The starting design is a minibinder of 63 residues: a short loop at the front, then two helices joined by a second loop. Its target is the terminase small subunit from Mycobacteriales, part of the machinery that tailed phages use to recognize and package their DNA; the chain shown may be one domain of it. The structures described here are computed, not measured, and each reported effect likewise rests on an interface score from a structure prediction model.

Target sequence: MPRGLGTEGQKLWKGIVGEFDLGAEPHKVRILSDACATADVIKRLDDAARKAPLTVKGSMGQEVINPLIAQAQTARGQLAQLLGRLNFAGQDDD

Starting design: NPPKISISEHPAEYAKVVTKILLAFAPDNAKDDEEFAKIVFSDAIKTIEQTIGYIVDDVKRRQ

The two are predicted to dock like this:
């Protein structure tokens, strides 16, 4: 298991390698490691955003989406893409 | 404890696990302001649904 993973990263790692054998393939291990790090990023952004409003005031007084929330959504998309890549990584050359 | 399985040989089992994981990461904290959260999270939800669909289609292609 990669060093430096937080709670969500470790949970994701254990959930995948506890059921699936990656065959010690470095490429698959790296994709999973990046996904676990992304899961930790989502958790940190969600925790910070939970303590803040959904919108903040922009420079002209208008309501804008809280940047923490926006970045959390970007990270969710990245997590989805990484887990999809893991499906295709070793055996889906066709 | 069942033996571990290969993702490449058992993509349907992987698709089930990934679906559960991605749905668990759907924005749960959005429940506090439901209407606003739907607007903000629509792109993230769409990406998650597309990825799940793409994996399911790959499973069907491999079968």
């Amino acid at each position: 298991m990669p060093r430096g993973l937080g709670t969500e990263g470790q949970k994701l790692w254990k959930g995948i390698v506890g059921e699936f054998d990656l065959g010690a393939e470095p490429h698959k291990v790296r994709i999973l490691s990046d996904a676990c790090a992304t899961a930790d990023v989502i958790k940190r952004l969600d925790d910070a955003a939970r303590k803040a409003p959904l919108t903040v005031k922009g420079s002209m007084g208008q309501e804008v989406i809280n940047p923490l929330i926006a970045q959390a959504q970007t990270a969710r998309g990245q997590l989805a893409q990484l887990l999809g890549r893991l499906n295709f990584a070793g055996q889906d050359d066709d | 404890n069942p033996p571990k399985i290969s993702i490449s040989e058992h993509p349907a089992e992987y698709a089930k696990v990934v679906t559960k994981i991605l749905l668990a990461f759907a924005p749960d904290n959005a429940k506090d302001d439901e209407e606003f959260a739907k607007i903000v999270f629509s792109d993230a939800i769409k990406t998650i649904e597309q990825t799940i669909g793409y994996i399911v289609d790959d499973v069907k292609r491999r079968q």

In the starting model the binder's front loop lies along the target's loop at Phe20 and Asp21. There the binder's Lys4 side chain hydrogen-bonds to the backbone of target Val17, and the binder's Ile5 pairs backbone to backbone with target Glu19 and Asp21. Helix 1 of the binder runs over the target's Leu12, Leu79 and Leu83, with Tyr14 and Phe25 as its large aromatic contacts. Helix 2 covers target Leu54, Ile69 and Gln73 and ends near Asn87 and Phe88. This design is the first reference; a candidate replaces it only if it scores better.

The first candidate carries two mutations, leucine 22 to alanine in helix 1 and arginine 61 to histidine in helix 2. Predicted affinity falls, and the reference stays. Leu22 rests on target Leu79, Ala80 and Leu83, while Arg61 has no lasting contact. The model does not place the variant reliably, so its new contacts cannot be read. Alanine's smaller side chain probably fills this greasy patch less well.

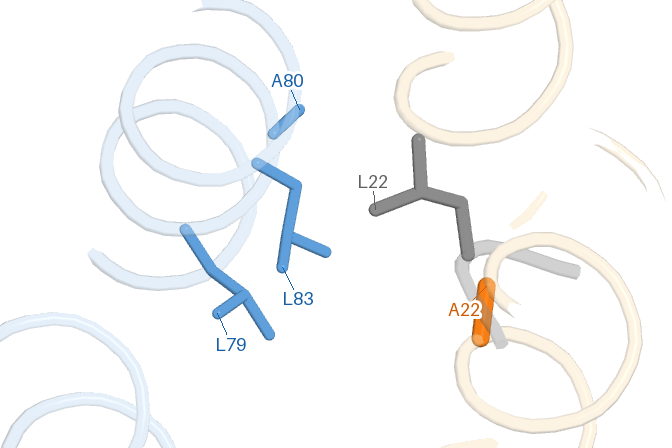
Close-up of leucine 22 to alanine, with the old side chain in gray, the new one in orange and target residues Leu79, Ala80 and Leu83 in blue. These views use one predicted model apiece and draw its polar contacts as dashes; the text goes by what most predictions agree on, which may be fewer bonds.

Next come tyrosine 14 to lysine in helix 1 and phenylalanine 36 to tyrosine in helix 2. This candidate is inferior by the score and is not kept. In the reference, Tyr14 lies against target Phe20, Leu86 and Asn87, and its side chain hydrogen-bonds to the backbone of Leu83; Phe36 sits among target Leu54, Thr55 and Ile65. The variant's pose is too uncertain to show what replaces these contacts. One likely factor is that lysine puts a charge where an aromatic ring had been.

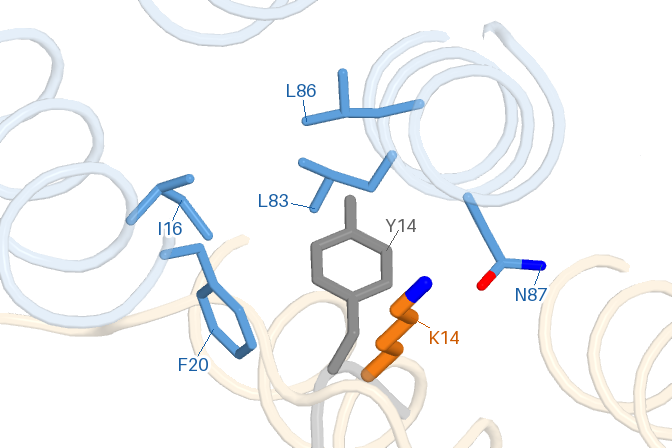
Tyrosine 14 to lysine, with the variant laid onto the earlier design's pose, near target Ile16, Phe20, Leu83, Leu86 and Asn87.

Another candidate combines alanine 26 to glutamine in helix 1 with alanine 44 to serine and aspartate 58 to glutamate in helix 2. The trio is predicted to impair binding, so the reference is unchanged. Ala26 only grazes target Arg76, Ala44 touches Gln73, and Asp58 hydrogen-bonds to Asn87 beside Phe88. No dependable pose is available for the variant. Glutamate keeps the charge of aspartate but is longer, which may disturb a fitted hydrogen bond.

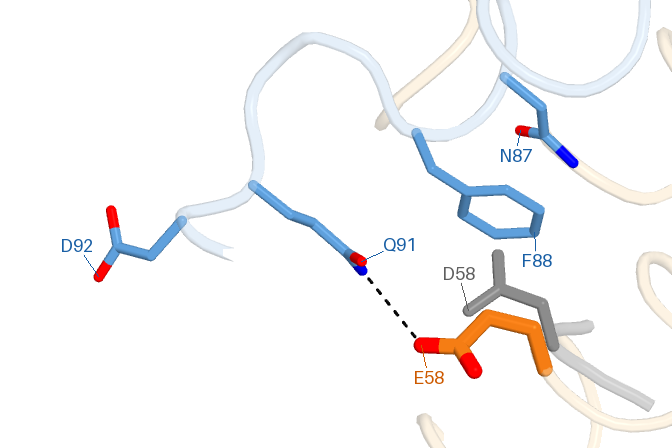
Aspartate 58 to glutamate, with target Asn87, Phe88, Gln91 and Asp92.

Two neighbors in helix 1 change together: glutamate 13 to phenylalanine and tyrosine 14 to tryptophan. Predicted affinity is lower, and the reference holds. Glu13 leans on target Phe20 but lies close to Glu19, a like charge; Tyr14 has the contacts already described. Removing the repulsion does not rescue the pair, and the model gives no trustworthy new contacts. Tryptophan is aromatic too, but its larger size may not suit the space tyrosine fills.

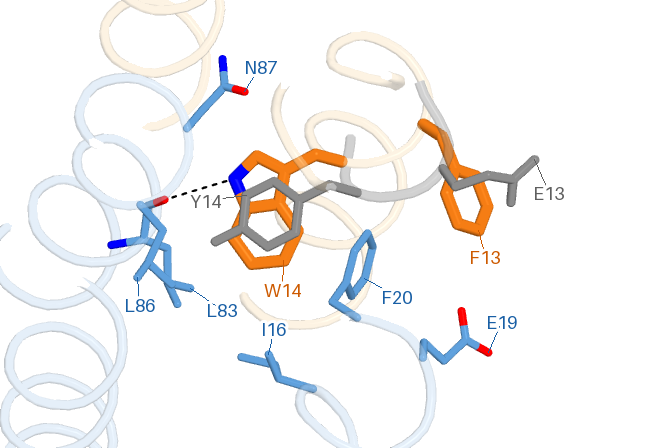
Glutamate 13 to phenylalanine and tyrosine 14 to tryptophan, near target Ile16, Glu19, Phe20, Leu83, Leu86 and Asn87.

Alanine 26 to phenylalanine in helix 1 is paired with phenylalanine 41 to tyrosine in helix 2. Predicted affinity is essentially level, and the reference is retained. Phe26 still only skims target Arg76, despite its size. Phe41 had rested on target Ile69 and Gln73, whereas Tyr41 keeps no lasting contact. Elsewhere the binder's Lys4 gains contact with target Val17 and its Ile21 with Ile16, gains that may offset the loss.

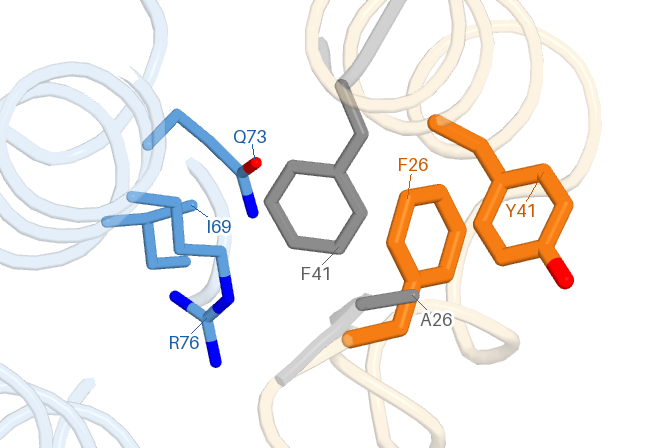
Alanine 26 to phenylalanine and phenylalanine 41 to tyrosine, with target Ile69, Gln73 and Arg76.

Glutamate 13 to aspartate, in helix 1, is then tested with alanine 44 to asparagine and arginine 62 to glutamine, both in helix 2. The combination is expected to hurt, and it is set aside. Aspartate keeps the negative charge near target Glu19 on a shorter side chain; Ala44 had touched Gln73, and Arg62 had come only lightly near Asn87 and Gln91. With no reliable pose, the contacts do not show which change matters.

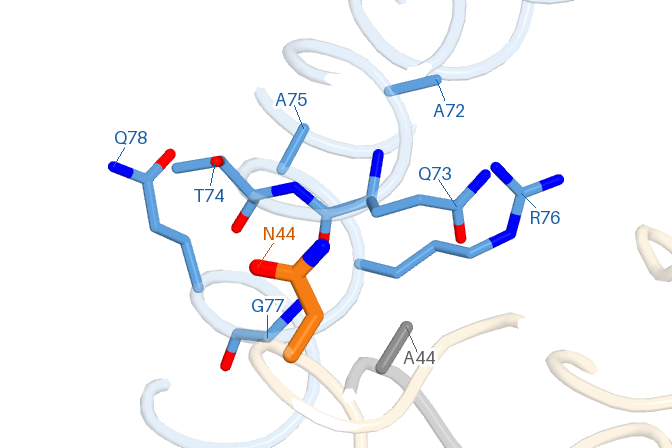
Alanine 44 to asparagine, with the variant laid onto the earlier design's pose, beside the target helix from Ala72 to Gln78.

The following candidate has tyrosine 14 to asparagine and proline 27 to leucine in helix 1, plus phenylalanine 36 to valine in helix 2. By the score it is inferior, leaving the reference in place. Tyr14 and Phe36 are both aromatic anchors, and Pro27 rests on target Arg76. The variant's contacts cannot be resolved. Losing two aromatic rings at once is a plausible cause, though the proline change could also contribute.

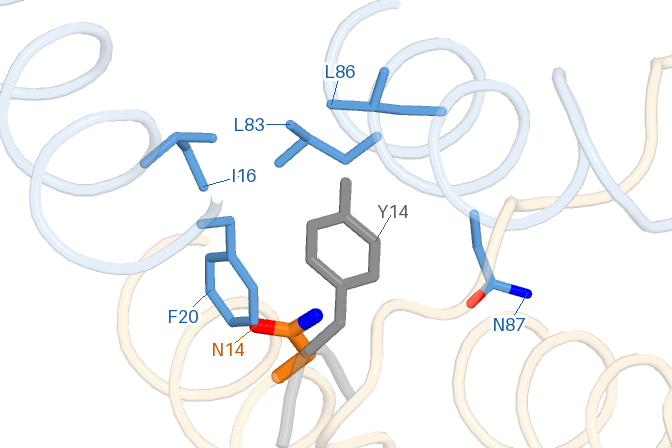
Tyrosine 14 to asparagine, with the variant laid onto the earlier design's pose, near target Ile16, Phe20, Leu83, Leu86 and Asn87.

Tyrosine 14 to phenylalanine is a gentler change, made here with aspartate 33 to histidine in the loop between the helices. Predicted affinity falls again, and the reference remains. Phenylalanine keeps the ring but has no hydroxyl, so it cannot make the side-chain hydrogen bond to the backbone of target Leu83. That may be part of the cost, but Asp33, which touches target Leu54, changes as well, and the new pose is uncertain.

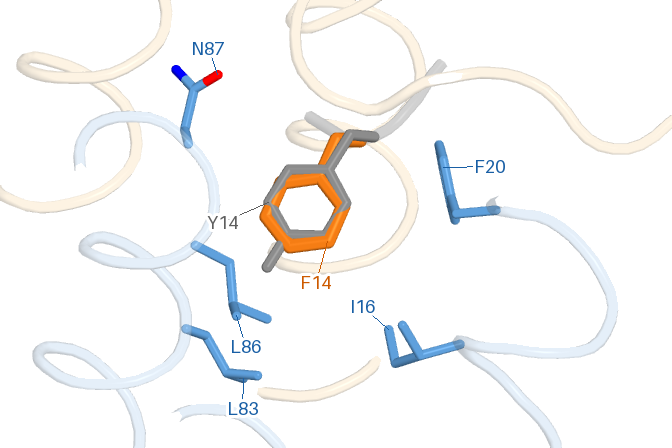
Tyrosine 14 to phenylalanine, with target Ile16, Phe20, Leu83, Leu86 and Asn87.

Isoleucine 5 to leucine in the front loop is joined by phenylalanine 25 to leucine in helix 1. Predicted affinity rises, and this candidate becomes the reference. Leu5 keeps the backbone pairing with target Glu19 and Asp21 and the contact with Phe20. Residue 25 moves from target Ala39, Ile42 and Leu79 to Glu8 and Ala39, losing its backbone hydrogen bond to Arg76. The whole pose shifts: Ser8 reaches target Ala89, Tyr14 reaches Ile16 and Ile21 reaches Gly15. These new contacts may outweigh what is lost.

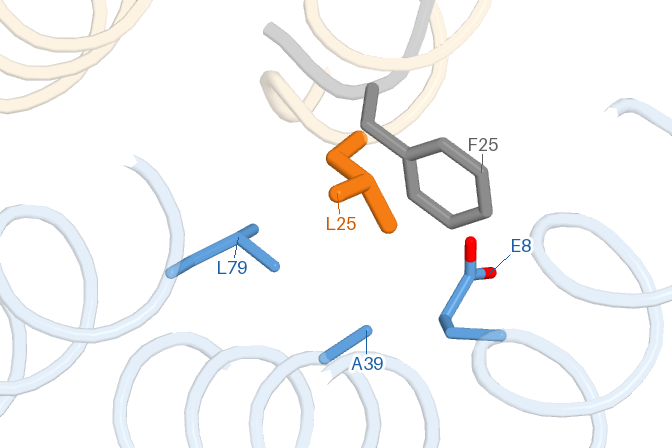
Phenylalanine 25 to leucine, with the old binder laid onto the new pose, near target Glu8, Ala39 and Leu79.

On this new reference, lysine 4 to arginine in the front loop is tried with threonine 47 to tyrosine in helix 2. The pair is predicted to impair binding and is not carried forward. Arg4 keeps the side-chain hydrogen bond to the backbone of target Val17 and adds contact with Gly18. Tyr47 trades target Arg76 and Ala80 for Gly77. The recent contacts of Ser8, Tyr14 and Ile21 with the target disappear, perhaps because the bulkier tyrosine unsettles the fit.

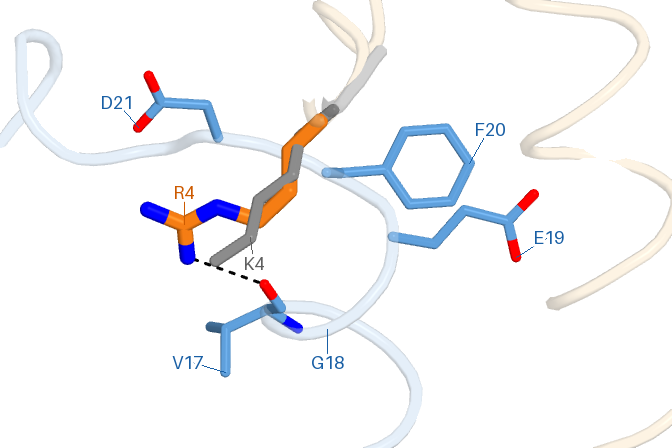
Lysine 4 to arginine, along target Val17, Gly18, Glu19, Phe20 and Asp21.

Isoleucine 7 to glutamine in the front loop comes with valine 59 to serine in helix 2. Predicted affinity falls sharply, and the reference stands. Ile7 lies against target Phe20, Leu22, Leu86 and Asn87. Gln7 keeps only the first two of these, though its side chain gains a hydrogen bond to the backbone of Leu86. Val59 had merely brushed Asn87. Putting a polar side chain in a largely greasy pocket probably costs more than that bond returns.

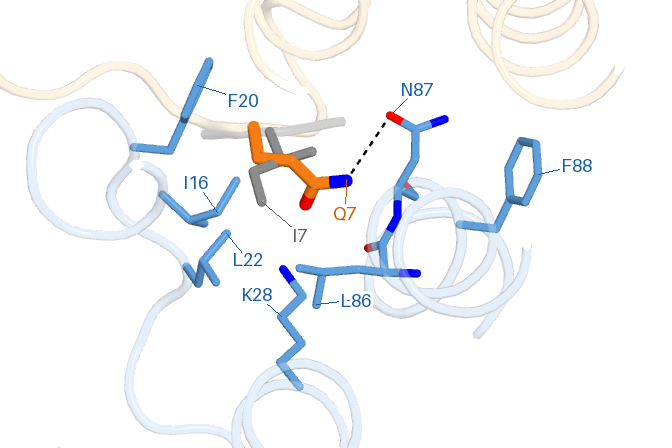
Isoleucine 7 to glutamine, near target Ile16, Phe20, Leu22, Lys28, Leu86, Asn87 and Phe88.

Valine 17 to methionine and isoleucine 21 to phenylalanine enlarge two side chains in helix 1, while arginine 62 to tyrosine alters the end of helix 2. The candidate is inferior by the score. Met17 reaches target Gly15, Ile16 and Glu19 as well as Phe20, and Phe21 now meets Lys11, Leu12 and Ala39. Yet Tyr62 loses Arg62's contact with target Ala89, and the contacts of Ser8 with Ala89 and Tyr14 with Ile16 vanish. The added bulk may push the binder out of its earlier fit. The reference does not change.

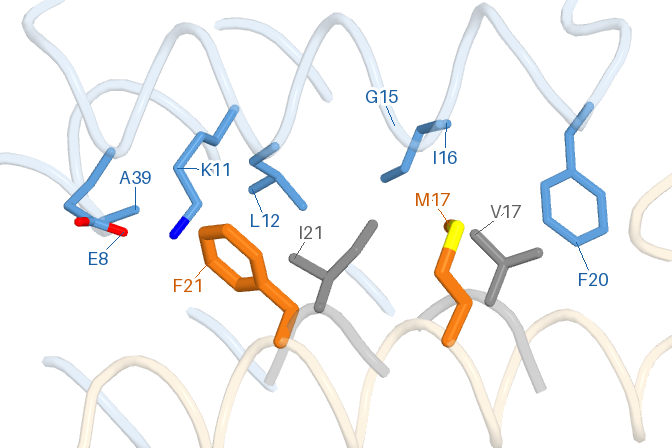
Valine 17 to methionine and isoleucine 21 to phenylalanine, with target Glu8, Lys11, Leu12, Gly15, Ile16, Phe20 and Ala39.

Glutamate 35 and phenylalanine 36, side by side in helix 2, both become valine. Predicted affinity is much lower, so the reference survives. Glu35 had touched target Leu54, and Phe36 had covered Ala49, Arg50 and Leu54; neither valine holds a steady contact. Valine is much smaller than phenylalanine, which probably explains part of the loss at this edge.

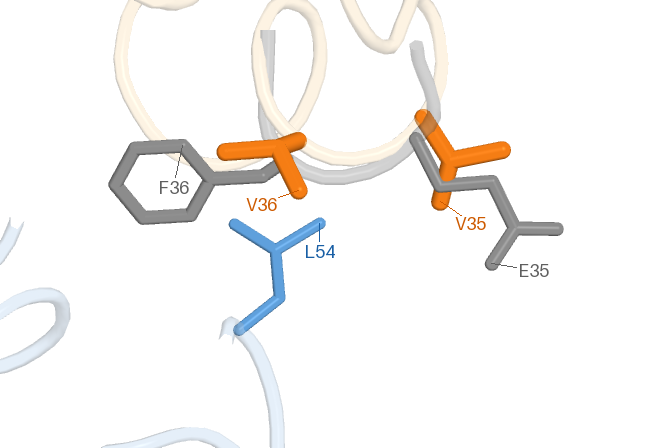
Glutamate 35 to valine and phenylalanine 36 to valine, with the old binder laid onto the new pose, at target Leu54.

In helix 1, alanine 24 to serine is made with proline 27 to alanine. The pair is predicted to improve binding by a wide margin and becomes the new reference. Ala24 had no lasting contact, whereas Ser24 hydrogen-bonds to target Lys11. Pro27 had only lightly met target Asp46 and Arg76, and Ala27 meets neither. Leu25 also gains contact with Lys11. The polar serine gives the lysine a partner, a likely benefit, but the two mutations are not separated.

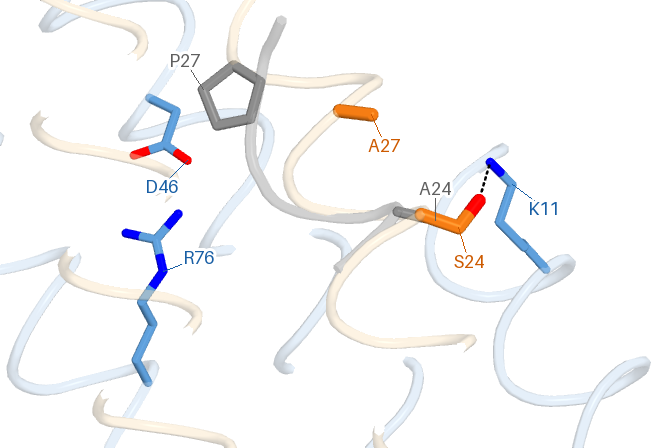
Alanine 24 to serine and proline 27 to alanine, with target Lys11, Asp46 and Arg76.

Near the end of helix 2, aspartate 58 to arginine is combined with valine 59 to alanine. Predicted affinity falls, and the reference is kept. Arg58 still lies on target Asn87 and Phe88 but loses the hydrogen bond to Asn87. Ala59 brushes Asn87 much as Val59 did. Nearby, Arg62 loses both its side-chain hydrogen bond to the backbone of Asn87 and its contact with Ala89. A second large positive side chain may crowd or repel Arg62.

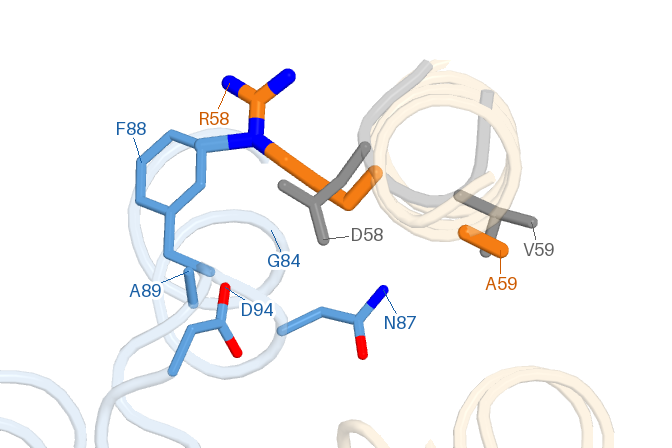
Aspartate 58 to arginine and valine 59 to alanine, with target Gly84, Asn87, Phe88, Ala89 and Asp94.

Glutamate 13 to arginine and tyrosine 14 to phenylalanine, in helix 1, are tested with threonine 51 to isoleucine in helix 2. The result is far inferior by the score, and the reference stays. Arg13 forms a salt bridge with target Glu19, and Ile51 keeps Thr51's contacts with Ala80 and Leu83. Phe14 retains its packing and adds Ile16, but the side-chain hydrogen bond to the backbone of Leu83 is gone. That loss may matter, though it hardly accounts for so large a drop.

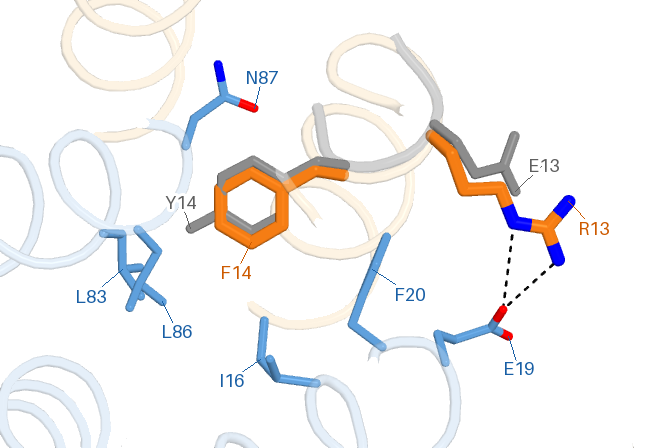
Glutamate 13 to arginine and tyrosine 14 to phenylalanine, near target Ile16, Glu19, Phe20, Leu83, Leu86 and Asn87.

Leucine 25 to phenylalanine restores the original residue in helix 1, alongside glutamate 34 to proline and aspartate 58 to asparagine in helix 2. Predicted affinity barely moves, and the reference is unchanged. Phe25 adds target Leu12 and Ala39 to the Glu8 and Lys11 already touched by Leu25. Asn58 keeps the hydrogen bond to Asn87 and gains another to the backbone of Gly84. Residue 34 has no steady contact either way, so the contacts alone do not explain why these gains bring no advantage.

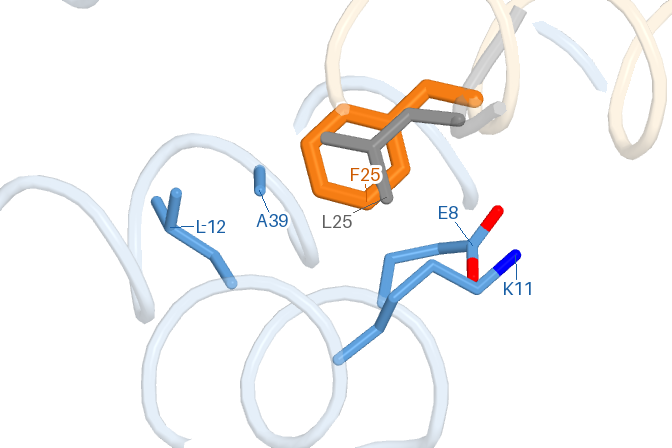
Leucine 25 to phenylalanine, with target Glu8, Lys11, Leu12 and Ala39.

The same changes at 25 and 58, leucine to phenylalanine and aspartate to asparagine, reappear with lysine 31 to glycine in the connecting loop. Predicted affinity is higher, and this candidate takes over as the reference. Phe25 and Asn58 make the same contacts as before. Lys31 had lain against target Arg50 and close to Lys43, both positive, while Gly31 barely meets Arg50. Relief of that repulsion is a reasonable explanation, although the previous candidate may instead have been held back by its proline.

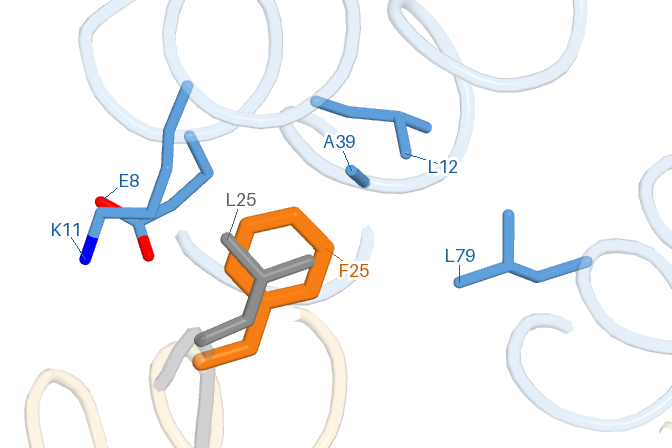
Leucine 25 to phenylalanine, with target Glu8, Lys11, Leu12, Ala39 and Leu79.

Phenylalanine 25 to arginine in helix 1 is combined with aspartate 43 to phenylalanine and isoleucine 55 to asparagine in helix 2. The trio is expected to hurt badly, and it is not adopted. Arg25 forms a salt bridge with target Glu8 but sits near the like charge of Lys11 and loses Leu12 and Ala39. Phe43 gives up Asp43's hydrogen bond to Gln73, while Asn55 gains one to Asn87. New polar bonds probably do not repay the lost greasy contact at position 25.

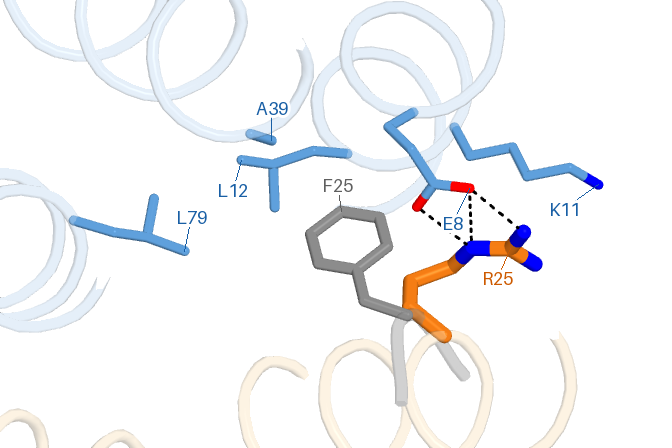
Phenylalanine 25 to arginine, with target Glu8, Lys11, Leu12, Ala39 and Leu79.

The strongest design overall is therefore the candidate with phenylalanine 25, glycine 31 and asparagine 58, and its predicted affinity is far higher than that of the starting design. It differs from the start by leucine 5, serine 24, alanine 27, glycine 31 and asparagine 58; position 25 has returned to phenylalanine.

Final design: NPPKLSISEHPAEYAKVVTKILLSFAADNAGDDEEFAKIVFSDAIKTIEQTIGYIVDNVKRRQ

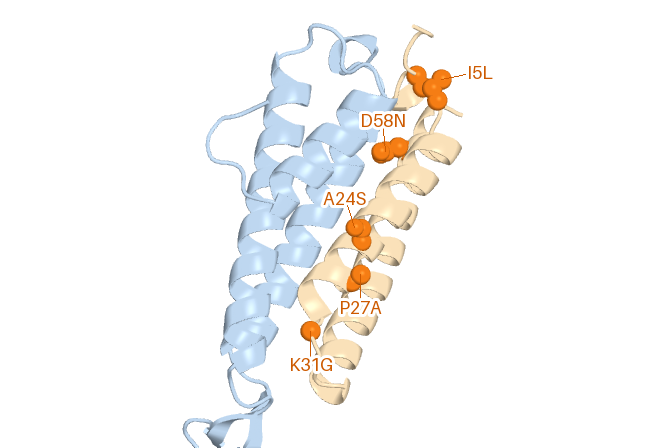
The whole final complex, with the target in pale blue, the binder in pale orange and the side chains that differ from the start as orange spheres.

Taken together, the predictions favor a binder that keeps a greasy core and places polar groups at its rim. In the front loop, Lys4 should hold the backbone of target Val17, and Ile7 should stay greasy against Phe20 and Leu86. Tyr14 is best left alone: lysine, asparagine, tryptophan and phenylalanine all appear only in losing candidates, though never by themselves. Phe36 looks similar, since both tyrosine and valine accompany losses there. Position 25 wants a greasy side chain over Lys11 and Ala39; leucine and phenylalanine each occur in improved designs, while arginine occurs in a much weaker one.

Small polar side chains suit two places: serine 24 beside target Lys11, and asparagine 58 beside Gly84 and Asn87, where glutamate and arginine accompany losses. Near target Lys43 and Arg50, the predictions lean toward avoiding positive charge. They also caution against trading greasy contact for a salt bridge, since arginine at 13 or 25 gains one in candidates that fall far behind. Most of these mutations were tested in company, so each lesson is a preference to test singly, not a settled rule.